The target was thioredoxin from Actinomycetes.

Target sequence: MSNARDVTAETFDTEVLQSSKPVVVDFWADWCRPCLAFAPILDQLASDHSDKINLVKVDTEAEPQLAAKYGIMALPTLKVFVNGEVVNSLSGLRSKAALETELAGILS

Starting binder sequence: SSESSSEDEDLAALLMLLNENHERFPEKFAKKLKKLIKRAKEGGDEDAIREVKIMLRTFANSDPEFREFFKRVLALLG

Modelled complex:
Amino acid sequence: MSNARDVTAETFDTEVLQSSKPVVVDFWADWCRPCLAFAPILDQLASDHSDKINLVKVDTEAEPQLAAKYGIMALPTLKVFVNGEVVNSLSGLRSKAALETELAGILS
Amino acid sequence: SSESSSEDEDLAALLMLLNENHERFPEKFAKKLKKLIKRAKEGGDEDAIREVKIMLRTFANSDPEFREFFKRVLALLG
């Protein structure tokens, strides 16, 4: 079960750009089988690091203009925001351990 | 000459390939992709074309069963 909050074009500024914590944004779609496999991995990451990051998700079917704005080329793609700026862009399914290595700068 | 006519020919070819191979991929993927192709053909909808490319790249990059099929389709879109 995904616990990540759904974010739309209308809530993106508040939930992502104005967040005081780093925000990991999961761009996904229901036709994307690796996206579905990634959701529980991301939920575990956010649970283990809840004092450090927020996790949200963007349904690219519902929000095609957000996907275009942030240059989404393939799914799943994570965009990591700090102080309103993209600081990481990670494309593809990967393990929690790989994510912890890649995101060490915001998790430690 | 017309570059939008060239895109229409590529999209028509893509739709034909999908219809001939519809059993090779998940139903949600096929349904969504066909809908986007029809939108793109009707009005040159750049958002629809962009979404088609995302779908094809996603499967070509991550699903070996469909990789070569979707690489061919991406090449048809230019």

All structures were computed, and every effect on binding was inferred from these models rather than measured.

Variant 1 introduced D47S, M55A and R57M into the binder's third helix. D47 had grazed target Q65, M55 had rested on target W31, and R57 had lain against target M73 and hydrogen-bonded to its backbone. The mutations were predicted to weaken binding greatly. No reliable complex emerged, possibly because alanine covers less of W31 and methionine cannot replace arginine's side-chain hydrogen bonds.

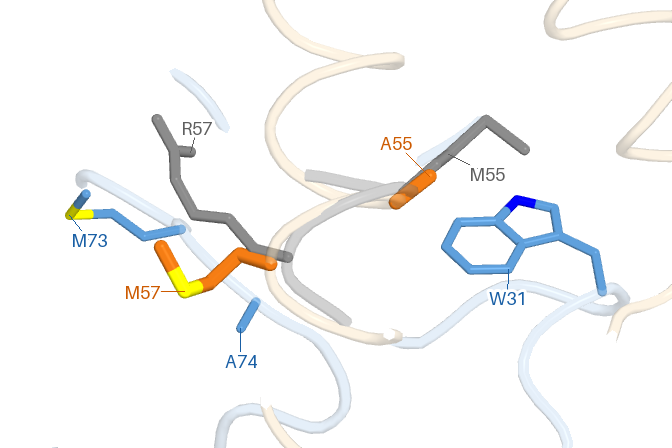
Binder mutations R57M and M55A near target W31, M73 and A74, with old side chains in gray, new ones in orange and target residues in blue. In every panel, a dashed line is a polar contact in that particular model; a bond that most other predictions lack is treated as absent in the text.

Variant 2, also made from the starting design, combined F29W, E51I and M55V. F29, in helix 2, and M55 had both contacted target W31, while E51, in helix 3, had brushed target T60. Predicted binding fell sharply, and the binder's placement was uncertain. Short, branched valine may reach W31 poorly, but the three effects could not be separated.

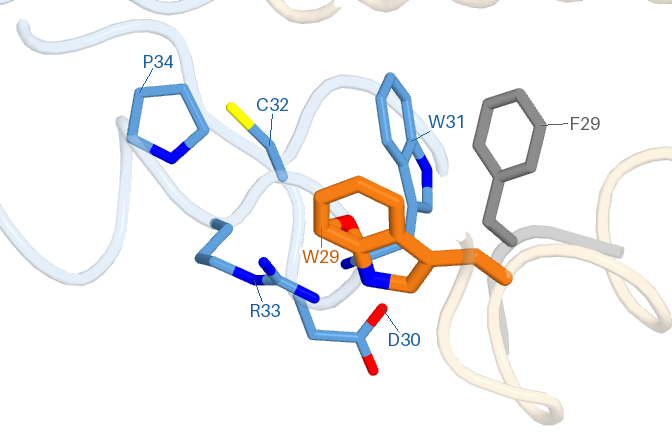
F29W beside target D30, W31, C32, R33 and P34.

Variant 3 paired H22K, at a helix 1 position with no lasting target contact, with K32S, where the helix 2 lysine had lain against target E61. This pair was predicted to weaken binding severely. No dependable model showed the new contacts, though serine is probably too short to reach E61.

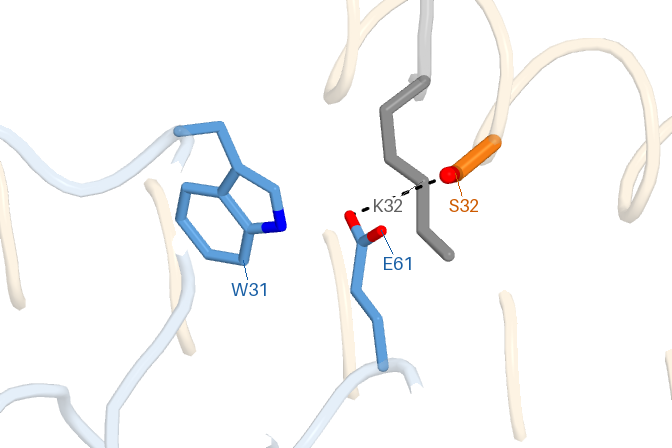
K32S near target W31 and E61.

Variant 4 carried D47P, I54F and S62V, all in helix 3. D47 had been marginal and S62 had made no consistent contact, whereas I54 had nestled among target W31, I72, M73, A74 and L75. Much weaker binding was predicted, without a well-defined complex. Phenylalanine may fit this hydrophobic patch less well, and proline may have disturbed the helix.

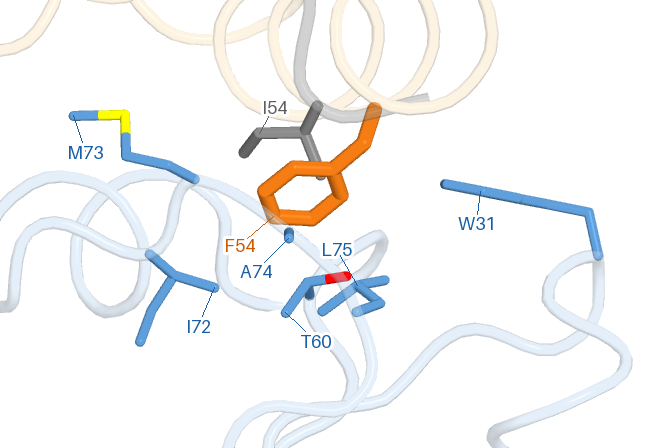
I54F among target W31, T60 and I72 to L75.

Variant 5 brought together P26D, K32Q and R50F. The loop residue P26 had touched target R33, K32 had touched target E61, and R50, in helix 3, had touched target A68. The combination was predicted to strengthen binding and became the best design so far. D26 stayed against R33, Q32 lay on target W31, and F50 spread over target P64, A67 and A68. Binder D47 gained contact with P64 and binder E51 hydrogen-bonded to W31, although binder T58 no longer packed against target L75. An aromatic ring plausibly suits the proline and alanine surface better than a charged arginine, but no mutation was tested alone.

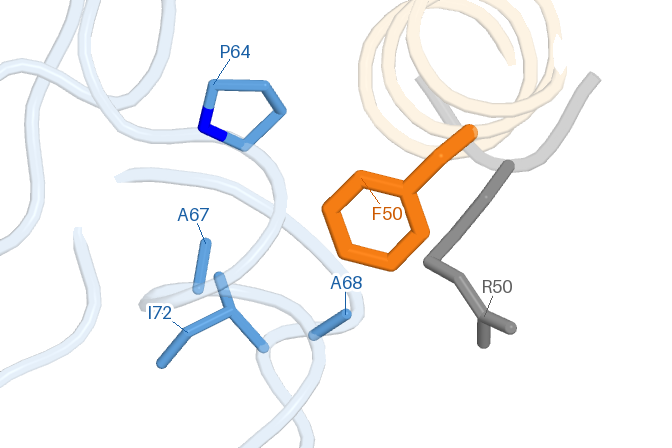
R50F beside target P64, A67, A68 and I72.

Variant 6 added Q32E and R57K to this design, in which Q32 had rested on target W31 and R57 still bonded to the target M73 backbone. The result was a large predicted weakening, with no trustworthy binding arrangement. Glutamate could be repelled by target E61, and lysine keeps arginine's charge without its reach or hydrogen-bonding geometry.

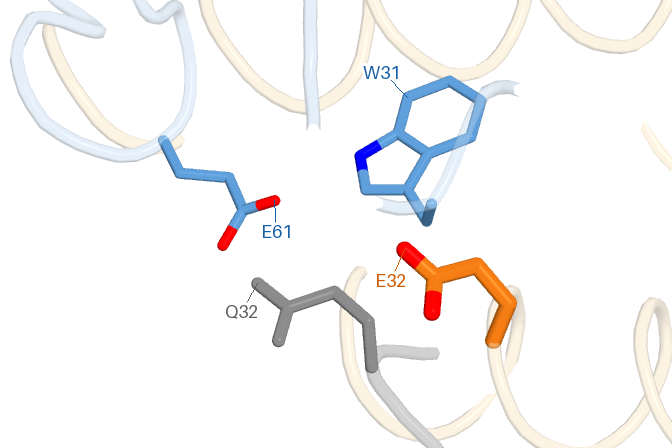
Q32E near target W31 and E61, with the variant overlaid on the earlier design's pose.

Variant 7 tested D47P, E51N and I54S. D47 had contacted target P64, E51 had hydrogen-bonded to target W31 while sitting near the like-charged target E61, and I54 had touched target W31, A74 and L75. Binding was predicted to be far weaker, and the binder could not be placed reliably. A small polar serine would probably leave the hydrophobic patch poorly covered.

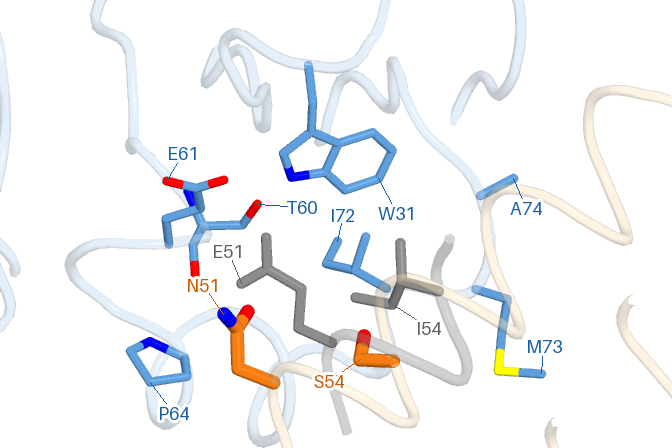
E51N and I54S with target W31, T60, E61, P64, I72, M73 and A74.

In variant 8, D47Q and R57P replaced the residues lying against target P64 and M73, respectively. These mutations were predicted to weaken binding drastically. The complex was again ill-defined, perhaps because proline both removes arginine's hydrogen bond and tends to kink a helix.

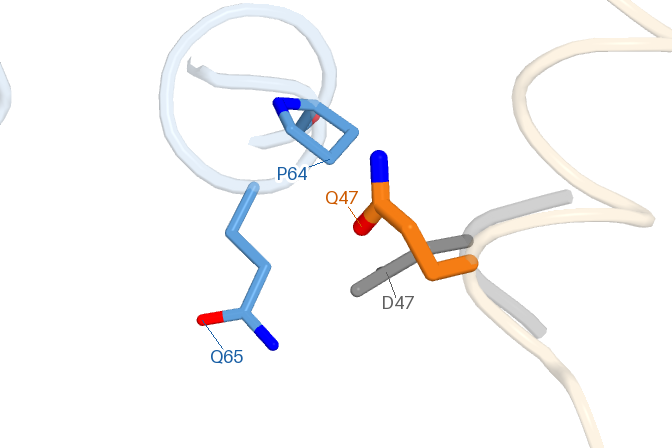
D47Q near target P64 and Q65, with the variant overlaid on the earlier design's pose.

Variant 9 made two conservative mutations, D47N at the contact with target P64, and E51D at the residue bonded to target W31. Predicted binding dropped steeply. N47 still touched P64, but D51 only skimmed target T60, E61 and P64, and binder K28 lost its salt bridge to target D30. Aspartate appeared too short to keep the W31 bond while still placing a negative charge near E61.

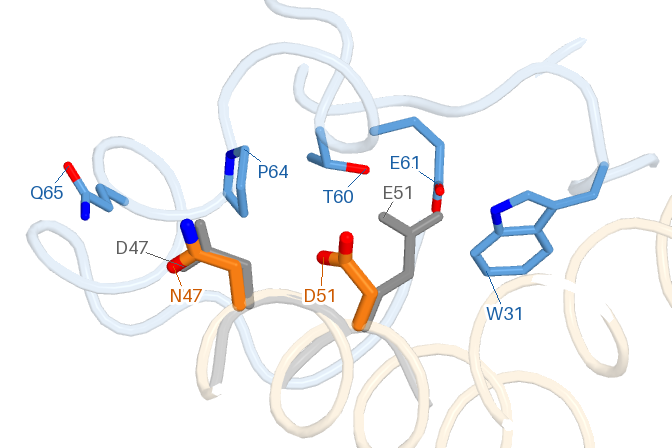
E51D and D47N with target W31, T60, E61, P64 and Q65.

Variant 10 comprised Q32W, E51V and R57I. Q32 had leaned on target W31, while E51 and R57 had hydrogen-bonded to W31 and the target M73 backbone, respectively. A large loss of binding was predicted, and no credible complex formed. Neither valine nor isoleucine can supply those bonds, which may have contributed.

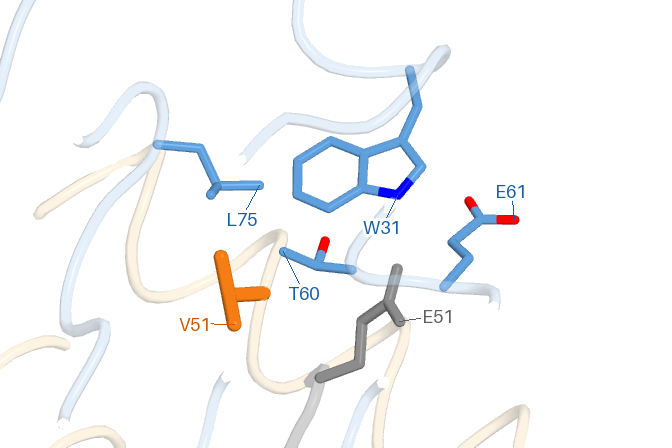
E51V near target W31, T60, E61 and L75.

Variant 11 combined F29W, at a contact with target W31, and L74I, at a helix 4 position with no persistent target contact. The pair was predicted to strengthen binding, making this the best design so far. W29 still lay on W31, and I74 remained uninvolved. The larger ring may cover W31 better, although an indirect effect of I74 could not be excluded. F29W had also appeared in variant 2, suggesting that the loss there came from the accompanying mutations or the different background.

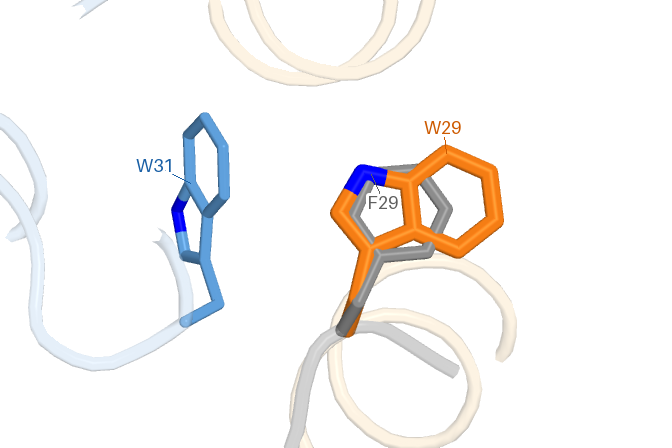
F29W against target W31.

Variant 12 added K28M, I54F and M55F. All three original residues had touched target W31; K28, in helix 2, had also formed a salt bridge with target D30, and I54 had contacted target I72, A74 and L75. The set was predicted to weaken binding greatly, leaving the binder's position unresolved. Two adjacent phenylalanines may have crowded W31, and methionine could not maintain the salt bridge.

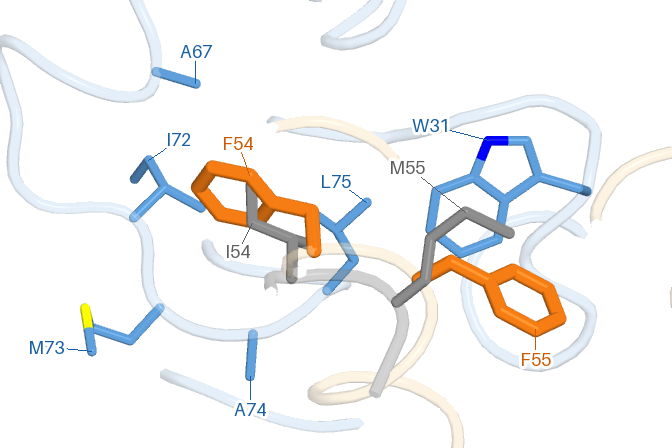
I54F and M55F with target W31, A67 and I72 to L75.

Variant 13 introduced E51R and S62E. E51 had bonded to target W31 but lay close to the acidic target E61, and S62 had lacked a regular partner. Stronger binding was predicted, and this variant became the best design so far. R51 formed a salt bridge with E61, and E62 reached target P34. Binder Q32, I54 and T58 gained contacts with target E61, M73 and L75, respectively, while the bridge from binder K28 to target D30 was lost. Turning repulsion into attraction was a likely contributor, since none of the shorter, neutral or acidic replacements at position 51 could pair with E61 in this way, but S62E may have shared the credit.

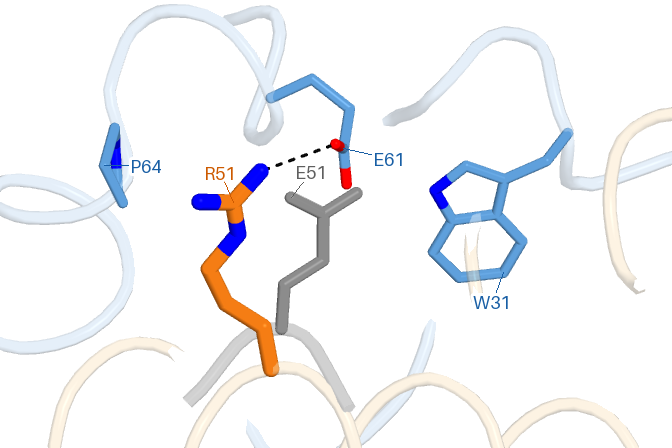
E51R with target W31, E61 and P64.

Variant 14 tried D47M and N61Q on the new design. D47 had rested on target P64, and N61, in helix 3, had scarcely reached target A74. Predicted binding was essentially unchanged, so neither mutation was kept. M47 touched target P64 and Q65, and Q61 hydrogen-bonded to target S91 and the L75 backbone, while binder I54 lost contact with target M73. The added contacts brought no evident net benefit.

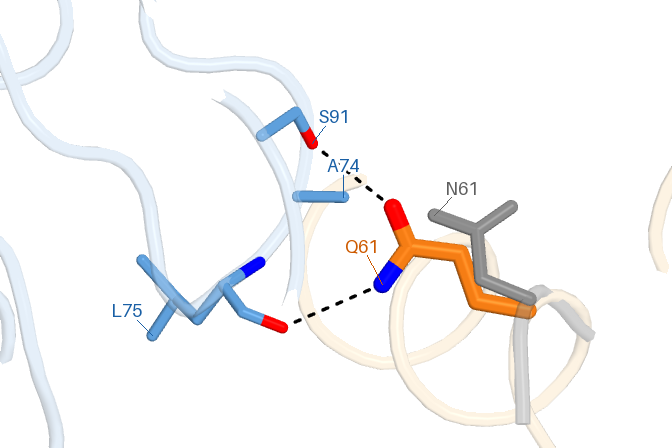
N61Q near target A74, L75 and S91.

Variant 15 paired Q32H with F50M. Q32 had touched target W31 and hydrogen-bonded to target E61, and F50 had covered target A67 and A68. This variant was predicted to weaken binding. H32 preserved glutamine's contacts, whereas M50 retained only A68, pointing to reduced coverage of the alanine surface as the likelier cause.

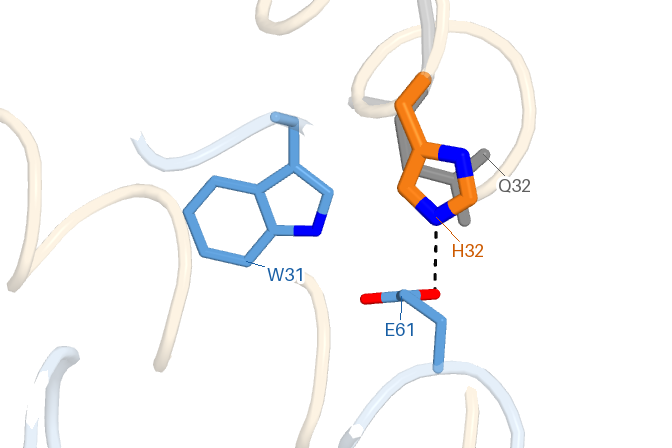
Q32H with target W31 and E61.

Variant 16 enlarged two residues through F50W and I54F. F50 had sat on target A67 and A68, and I54 on target W31 and I72 to L75. Predicted binding weakened. W50 kept both contacts, and F54 kept all of isoleucine's and added target T60, so the contacts did not explain the decline. Phenylalanine could evidently be accommodated here, but perhaps with a poorer fit.

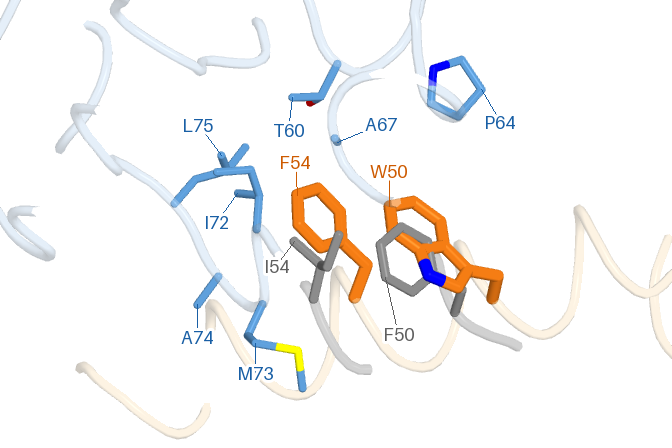
I54F and F50W with target T60, P64, A67 and I72 to L75.

Variant 17 combined M55F, at a contact with target W31, and N61M, at the fringe of target A74. The mutations were predicted to weaken binding substantially. F55 remained on W31 and M61 lay against target A74 and S91, but binder Q32 lost its hydrogen bond and other contact with target E61. The rigid ring may have shifted the packing around W31, though N61M could also have been responsible.

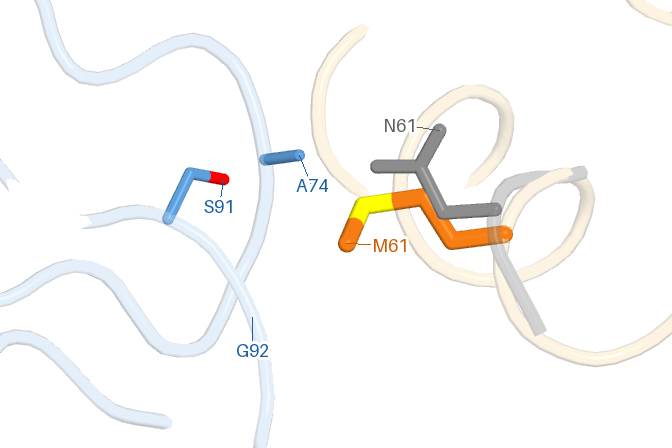
N61M near target A74, S91 and G92.

The best design overall was variant 13, which carried P26D, F29W, K32Q, R50F, E51R, S62E and L74I. It was predicted to bind far more strongly than the starting design, through a confidently modelled interface.

Final binder sequence: SSESSSEDEDLAALLMLLNENHERFDEKWAKQLKKLIKRAKEGGDEDAIFRVKIMLRTFANEDPEFREFFKRVIALLG

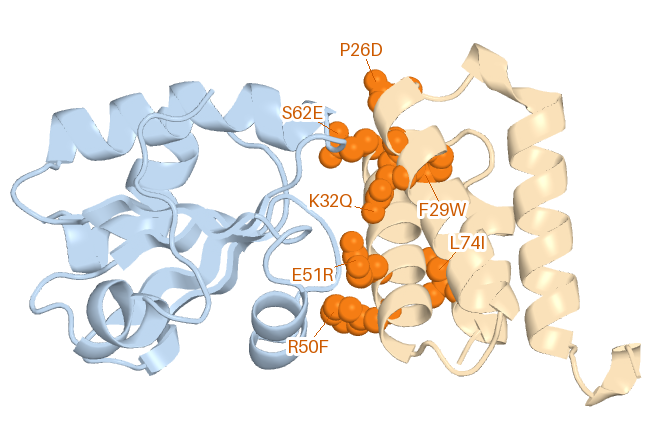
The final complex, with the target in pale blue, the binder in pale orange and side chains that differ from the start as orange spheres.

The predictions favored a binder that surrounded target W31 with K28, W29, Q32, I54, M55 and T58. Along helix 3, they favored a compact hydrophobic isoleucine at 54 against target I72 to L75, a flexible methionine at 55, and phenylalanine at 50 over target A67 and A68. Binder R57 and T58 supplied hydrogen bonds to the backbone of target M73 and L75. Target E61 was best met by a long, positive R51 and a neutral, hydrogen-bonding Q32. At the edges, binder D26 formed a salt bridge with target R33, and binder D47 and E62 touched target P64 and P34.

The predictions disfavored acidic residues near target E61, serine or phenylalanine at binder position 54, proline in helix 3, and every tested replacement of M55 or R57. Extra bulk or extra contacts did not by themselves improve predicted binding. Because all mutations were made in groups, these preferences remained inferences about the individual positions.